Nanobody variants against an HMA domain-containing protein

Our target is a protein containing an HMA, or heavy-metal-associated, domain. The site is a stretch of beta strands with neighbouring loops and helices, and it presents both acidic and basic side chains.

Here is the target: MKNIILILMVSFLGLSMNAQEVKKNKNAQYTIEVNGNCKQCQKRIQKAALSVSGVKQASWSIETHRLKFILNEEKNTVVNVEKAIAKVGHDTEAVKANINDYDNLHTCCKYER

And here is the starting nanobody: QVQLQESGGGLVQAGGSLRLSCAASGSISSITRTGWYRQAPGKEREFVAAIFSDGETNIRDSVKGRFTISRDNAKNTVYLQMNSLKPEDTAVYYCAARLQLRGRYVSYWGQGTQVTVSS

In silico complex, binder last:
Amino acid sequence: MKNIILILMVSFLGLSMNAQEVKKNKNAQYTIEVNGNCKQCQKRIQKAALSVSGVKQASWSIETHRLKFILNEEKNTVVNVEKAIAKVGHDTEAVKANINDYDNLHTCCKYER
Amino acid sequence: QVQLQESGGGLVQAGGSLRLSCAASGSISSITRTGWYRQAPGKEREFVAAIFSDGETNIRDSVKGRFTISRDNAKNTVYLQMNSLKPEDTAVYYCAARLQLRGRYVSYWGQGTQVTVSS
């Protein structure tokens, strides 16, 4: 009984070493550009980013149009954050908002695209 | 309009190095960010690294320490230095540039360059 348990533990450790290629960062920091022009855009963009599972912080600057966010990469990806932002009408570098989602923005928030 | 031309891709053995180049031409004075994305077959395009016009950089956490992004302003070229390459780095690498035009941001993309890392 004890010898069987020890053998299984050694095999399990060996498998774990081989299976772990790259650790995903639970607190990875990213900066992307997001189209927008106003404080309503800021609130909408930040809310959309924060709605994505694994996003812990999100701050979008009206002046620079940069979104800085912290992402648990075990739960999600940067492109999924971009997709969530595009879904509420705001273009990102890799994901463009659909025309219907863009058209739902208030007139004052319709950045040129 | 901005045109982006990637170069420097190819076949390399694991542990090797490649330097990708993204040369920008056209109306380039308004570029705010130039970045690299990659897409492997059957996977979504993923962010790799970016450099902003003020020199701020951002790099995918899984490639930190192996990949470095830099810019040569005289040549209007952004470089991705890829060291210690692994088979999982195999992908088409795309350069993308963001431009600001009076409150409007526009993205331009290159055609892509293949990187293949053999074991």

Nothing here is measured: the structures are predicted, and each effect comes from comparing computed interfaces. Every edit is to the nanobody, and each mutant is built on and judged against the best design so far, which we call the template.

1. We begin in CDR2 with F52I. The phenylalanine lies against the target's T31, E33 and R66. This mutant ranks far lower, and the prediction cannot place it reliably on the target. A branched side chain may be a poor substitute for a flat ring across these strands.

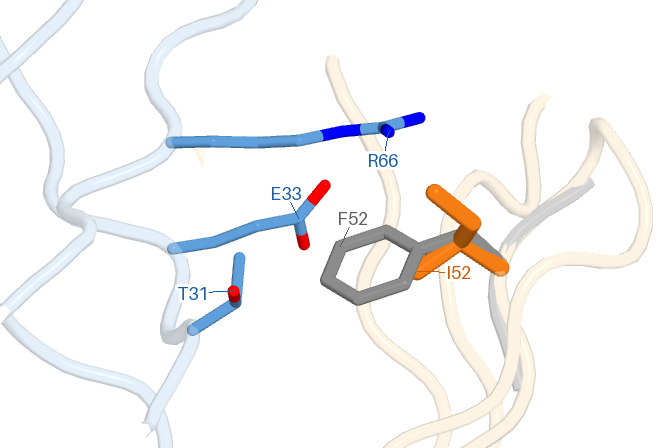
F52I is overlaid on the template's pose, with the old side chain gray, the new one orange and target T31, E33 and R66 blue. Each close-up shows one of several predicted models, with close polar atoms joined by dashes; the text follows the consensus of the predictions, so the two can differ.

2. E56L changes a CDR2 glutamate that forms salt bridges with the target's R66 and K68. The result is a much poorer predicted binder, with no dependable docking arrangement. Leucine has no charge to offer that basic pair, which is the likely cost.

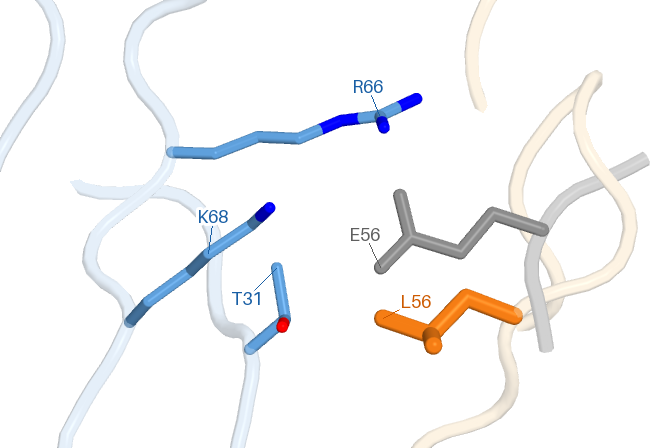
E56L is shown with target T31, R66 and K68.

3. R104K takes us to CDR3, where the arginine touches target E112 and R113 and pairs with the charge of E112. The ranking is essentially unchanged, so the template stays. Lysine touches both residues and trades the salt bridge for a hydrogen bond to the R113 backbone, apparently an even exchange.

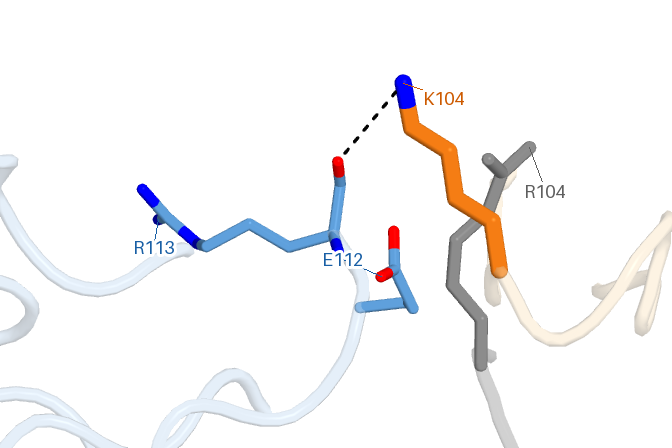
R104K is shown with target E112 and R113.

4. E56Q puts an amide in place of the acid that bridges target R66 and K68. It comes out far behind in the prediction, and its placement is uncertain. Glutamine is nearly the size of glutamate, so the missing charge is probably responsible.

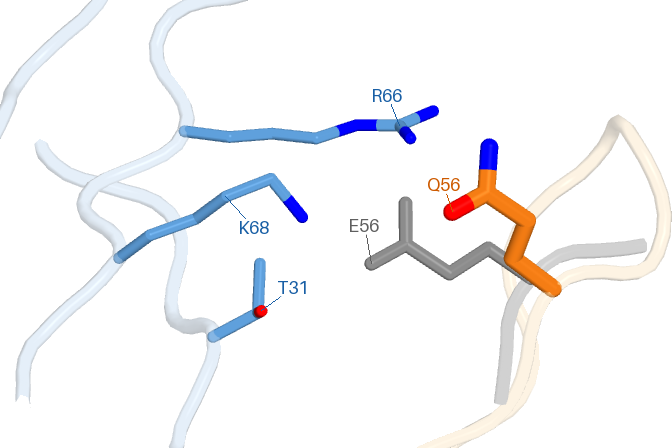
E56Q is overlaid on the template's pose beside target T31, R66 and K68.

5. In CDR1, T32Y replaces a threonine that hydrogen-bonds to target E33. This is expected to be a much weaker binder. There is no trustworthy complex to inspect, but the large ring may not fit where the short side chain does.

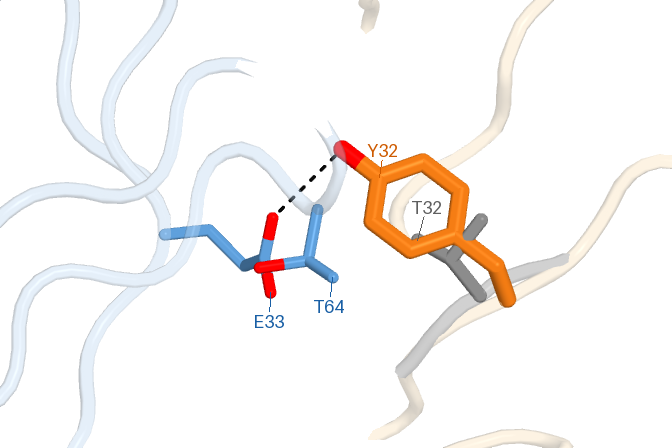
T32Y is shown with target E33 and T64.

6. Next door is R33E. The binder's arginine hydrogen-bonds to the backbone of target T31, rests against E33 and forms a salt bridge with E93. The mutant ranks far below the template and has no reliable position on the target. An acid facing two other acids is plausibly repelled.

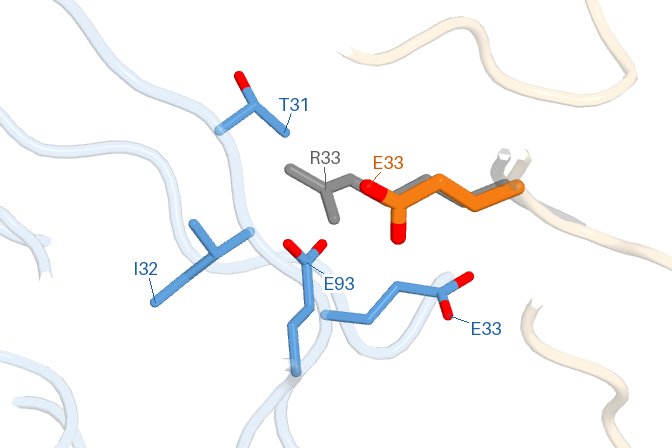
R33E is shown with target T31, I32, E33 and E93.

7. D54G removes the side chain of a CDR2 aspartate paired with target R66. The prediction puts it far behind and leaves the binding arrangement unresolved. The lost charge may be the cause, and glycine could also loosen the loop.

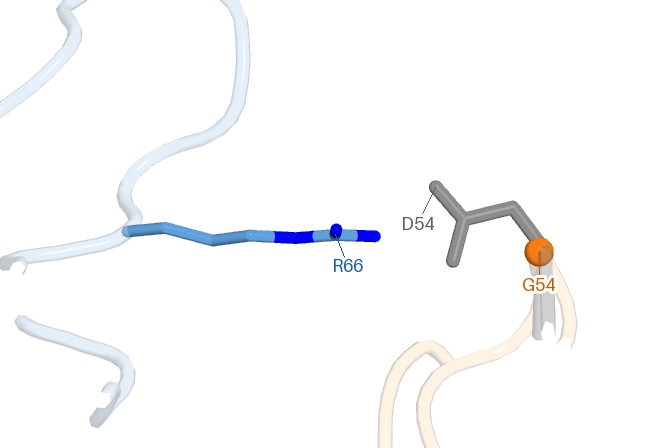
D54G is overlaid on the template's pose beside target R66.

8. Y105F edits a CDR3 tyrosine that touches and hydrogen-bonds to target H65, while its backbone bonds to N35. The mutant ranks about level and is not kept. Phenylalanine retains the backbone bond and contacts N35 and H65, and the binder's S107 gains a hydrogen bond to the backbone of target E93. The hydroxyl's bond to H65 seems dispensable.

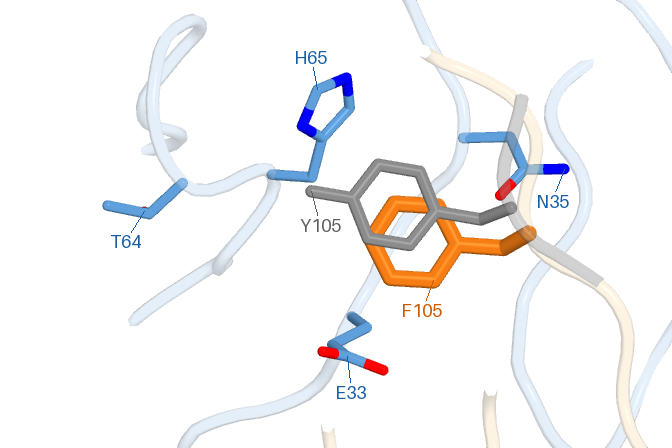
Y105F is shown with target E33, N35, T64 and H65.

9. With D54Q we return to the aspartate that bridges to target R66. We get a far poorer predicted binder, whose orientation is in doubt. Since both glycine and a polar amide fall short, the position probably needs the short, charged side chain.

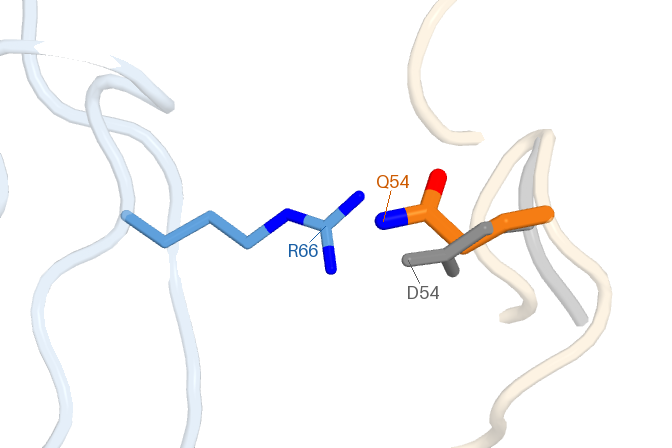
D54Q is overlaid on the template's pose beside target R66.

10. Y105L puts leucine in place of the tyrosine that bonds to target H65 and N35. It comes out far ahead in the prediction and becomes the template. Leucine keeps the backbone bond to N35 and nestles against target E33, N35 and H65. The binder's S107 again bonds to the backbone of target E93, but it does so with phenylalanine too, so leucine's fit is the likelier explanation.

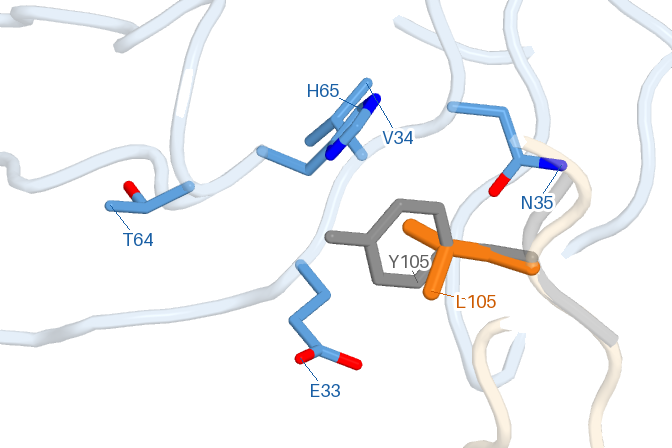
Y105L is shown with target E33, V34, N35, T64 and H65.

11. F52N exchanges the ring covering target T31, E33 and R66 for a small amide. This mutant ranks much lower, and no convincing complex emerges. Together with the isoleucine result, that suggests a need for a broad aromatic surface.

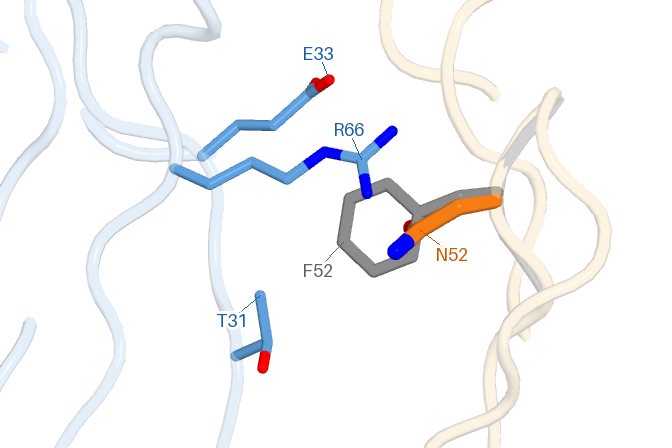
F52N is overlaid on the template's pose beside target T31, E33 and R66.

12. N58T alters a CDR2 asparagine that hydrogen-bonds to the backbone of target Q29 and T31 and touches Y30. It is expected to be a stronger binder, and we carry it forward alongside Y105L. Threonine keeps the T31 backbone bond and sits against that residue. The Q29 and Y30 contacts go, as does the contact of binder W109 with target E93. Threonine's preference for strands may help, though the contacts alone don't explain the gain.

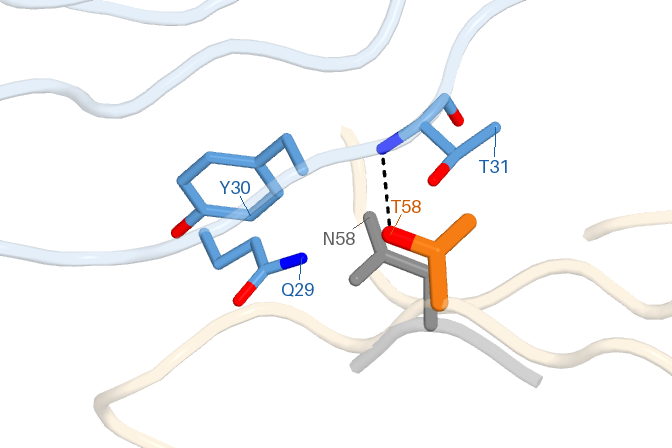
N58T is shown with target Q29, Y30 and T31.

13. Now consider R98K in CDR3. The arginine lies against target E33 and E93, with a salt bridge to E33 and a hydrogen bond to N35. The mutant falls far behind in the prediction. Lysine still touches both glutamates but makes neither bond, and the binder's S107 and W109 lose their holds on target E93 and A94, respectively. Positive charge alone seems insufficient without arginine's broad, hydrogen-bonding tip.

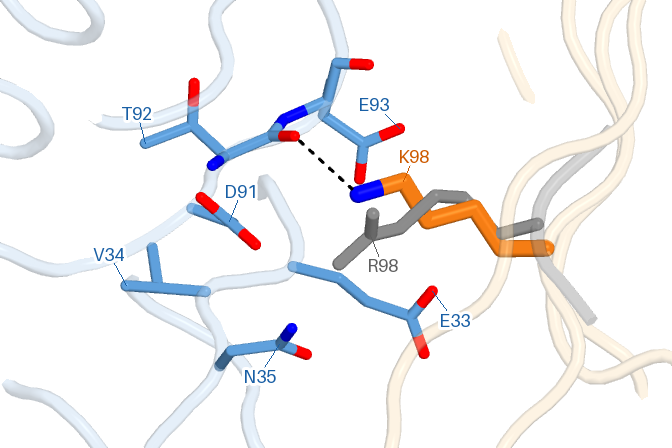
R98K is shown with target residues including E33, N35, T92 and E93.

14. R33Y replaces the CDR1 arginine spanning the target's T31 backbone, E33 and E93. A much weaker binder is expected. Tyrosine touches and hydrogen-bonds to E93, but the salt bridge and the other two partners are lost, along with binder S107's bond to the E93 backbone. A neutral ring apparently does only part of the job.

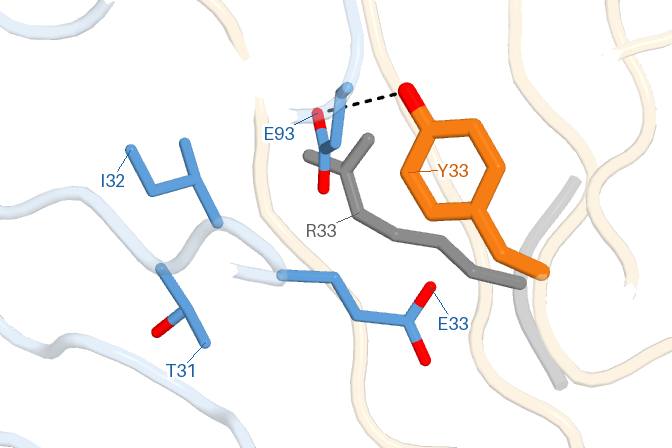
R33Y is shown with target T31, I32, E33 and E93.

15. R33H puts histidine in place of that same link to target T31, E33 and E93. It ranks far lower. Histidine contacts and hydrogen-bonds to both glutamates, yet lacks the salt bridge and the T31 backbone bond. All three replacements point to a need for arginine's reach and charge together.

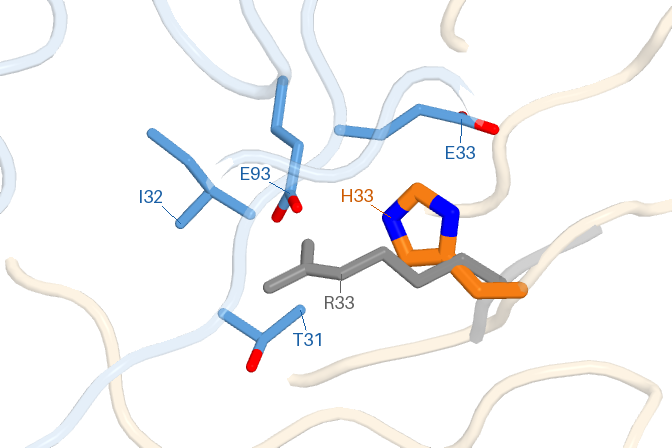
R33H is shown with target T31, I32, E33 and E93.

16. E56D shortens the glutamate that, in the current template, hydrogen-bonds to target T31 as well as bridging R66 and K68. This is a far poorer predicted binder. Aspartate only grazes the basic pair. Leucine and glutamine suggest that charge matters here, and aspartate suggests that length does too.

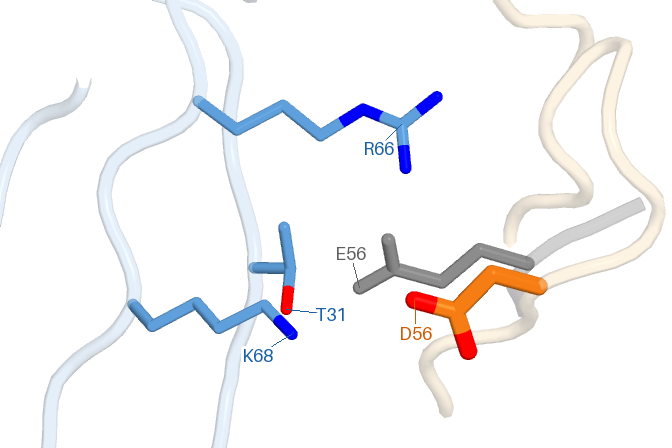
E56D is shown with target T31, R66 and K68.

17. A97S adds a hydroxyl to a CDR3 alanine that has only marginal contact with target E93. The mutant ranks higher and becomes the template. Serine itself remains peripheral, but the binder's A96 regains a contact with E93 seen in the starting design, and its R98 gains a hydrogen bond to the backbone of target T92. The benefit may be indirect, through a small adjustment of the loop.

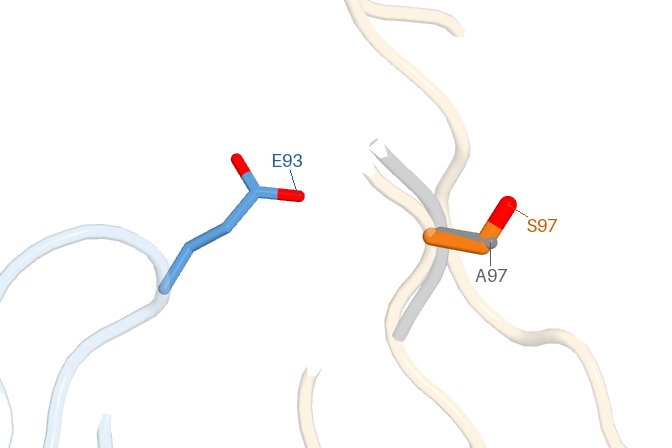
A97S is shown with target E93.

The best design of the series is therefore A97S/N58T/Y105L. It ranks far above the start, and its interface is predicted with confidence.

Here is its sequence: QVQLQESGGGLVQAGGSLRLSCAASGSISSITRTGWYRQAPGKEREFVAAIFSDGETTIRDSVKGRFTISRDNAKNTVYLQMNSLKPEDTAVYYCASRLQLRGRLVSYWGQGTQVTVSS

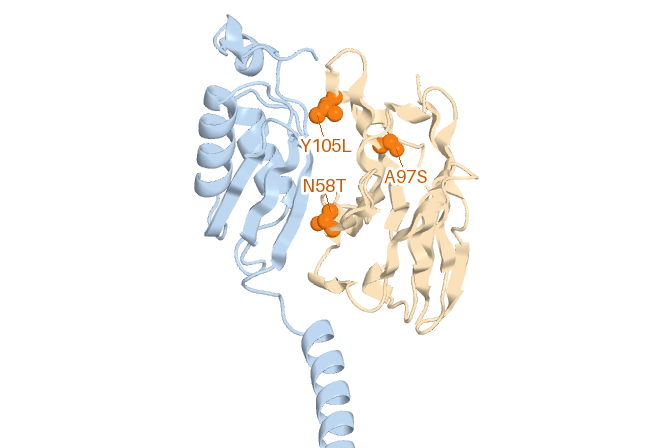
The final complex has the target in pale blue and the binder in pale orange, with the side chains changed by N58T, A97S and Y105L as orange spheres.

So what does this target want from a binder? The predictions favor complementary charges with the right reach. Facing the target's acidic E33 and E93, they favor arginines at binder positions 33 and 98, with the small T32 alongside. Facing the target's basic R66 and K68, they favor aspartate at binder position 54 and a full-length glutamate at 56. Between those patches, the binder's F52 supplies an aromatic surface.

Around that core, the preferred binder residues are leucine at 105 against target E33, N35 and H65, threonine at 58 against target T31, and serine at 97, while position 104 accepts arginine or lysine. The predictions argue against neutralizing either CDR2 acid, shortening E56, removing the ring at 52, putting a bulky ring at 32, or replacing either central arginine, even with a residue as similar as lysine at 98.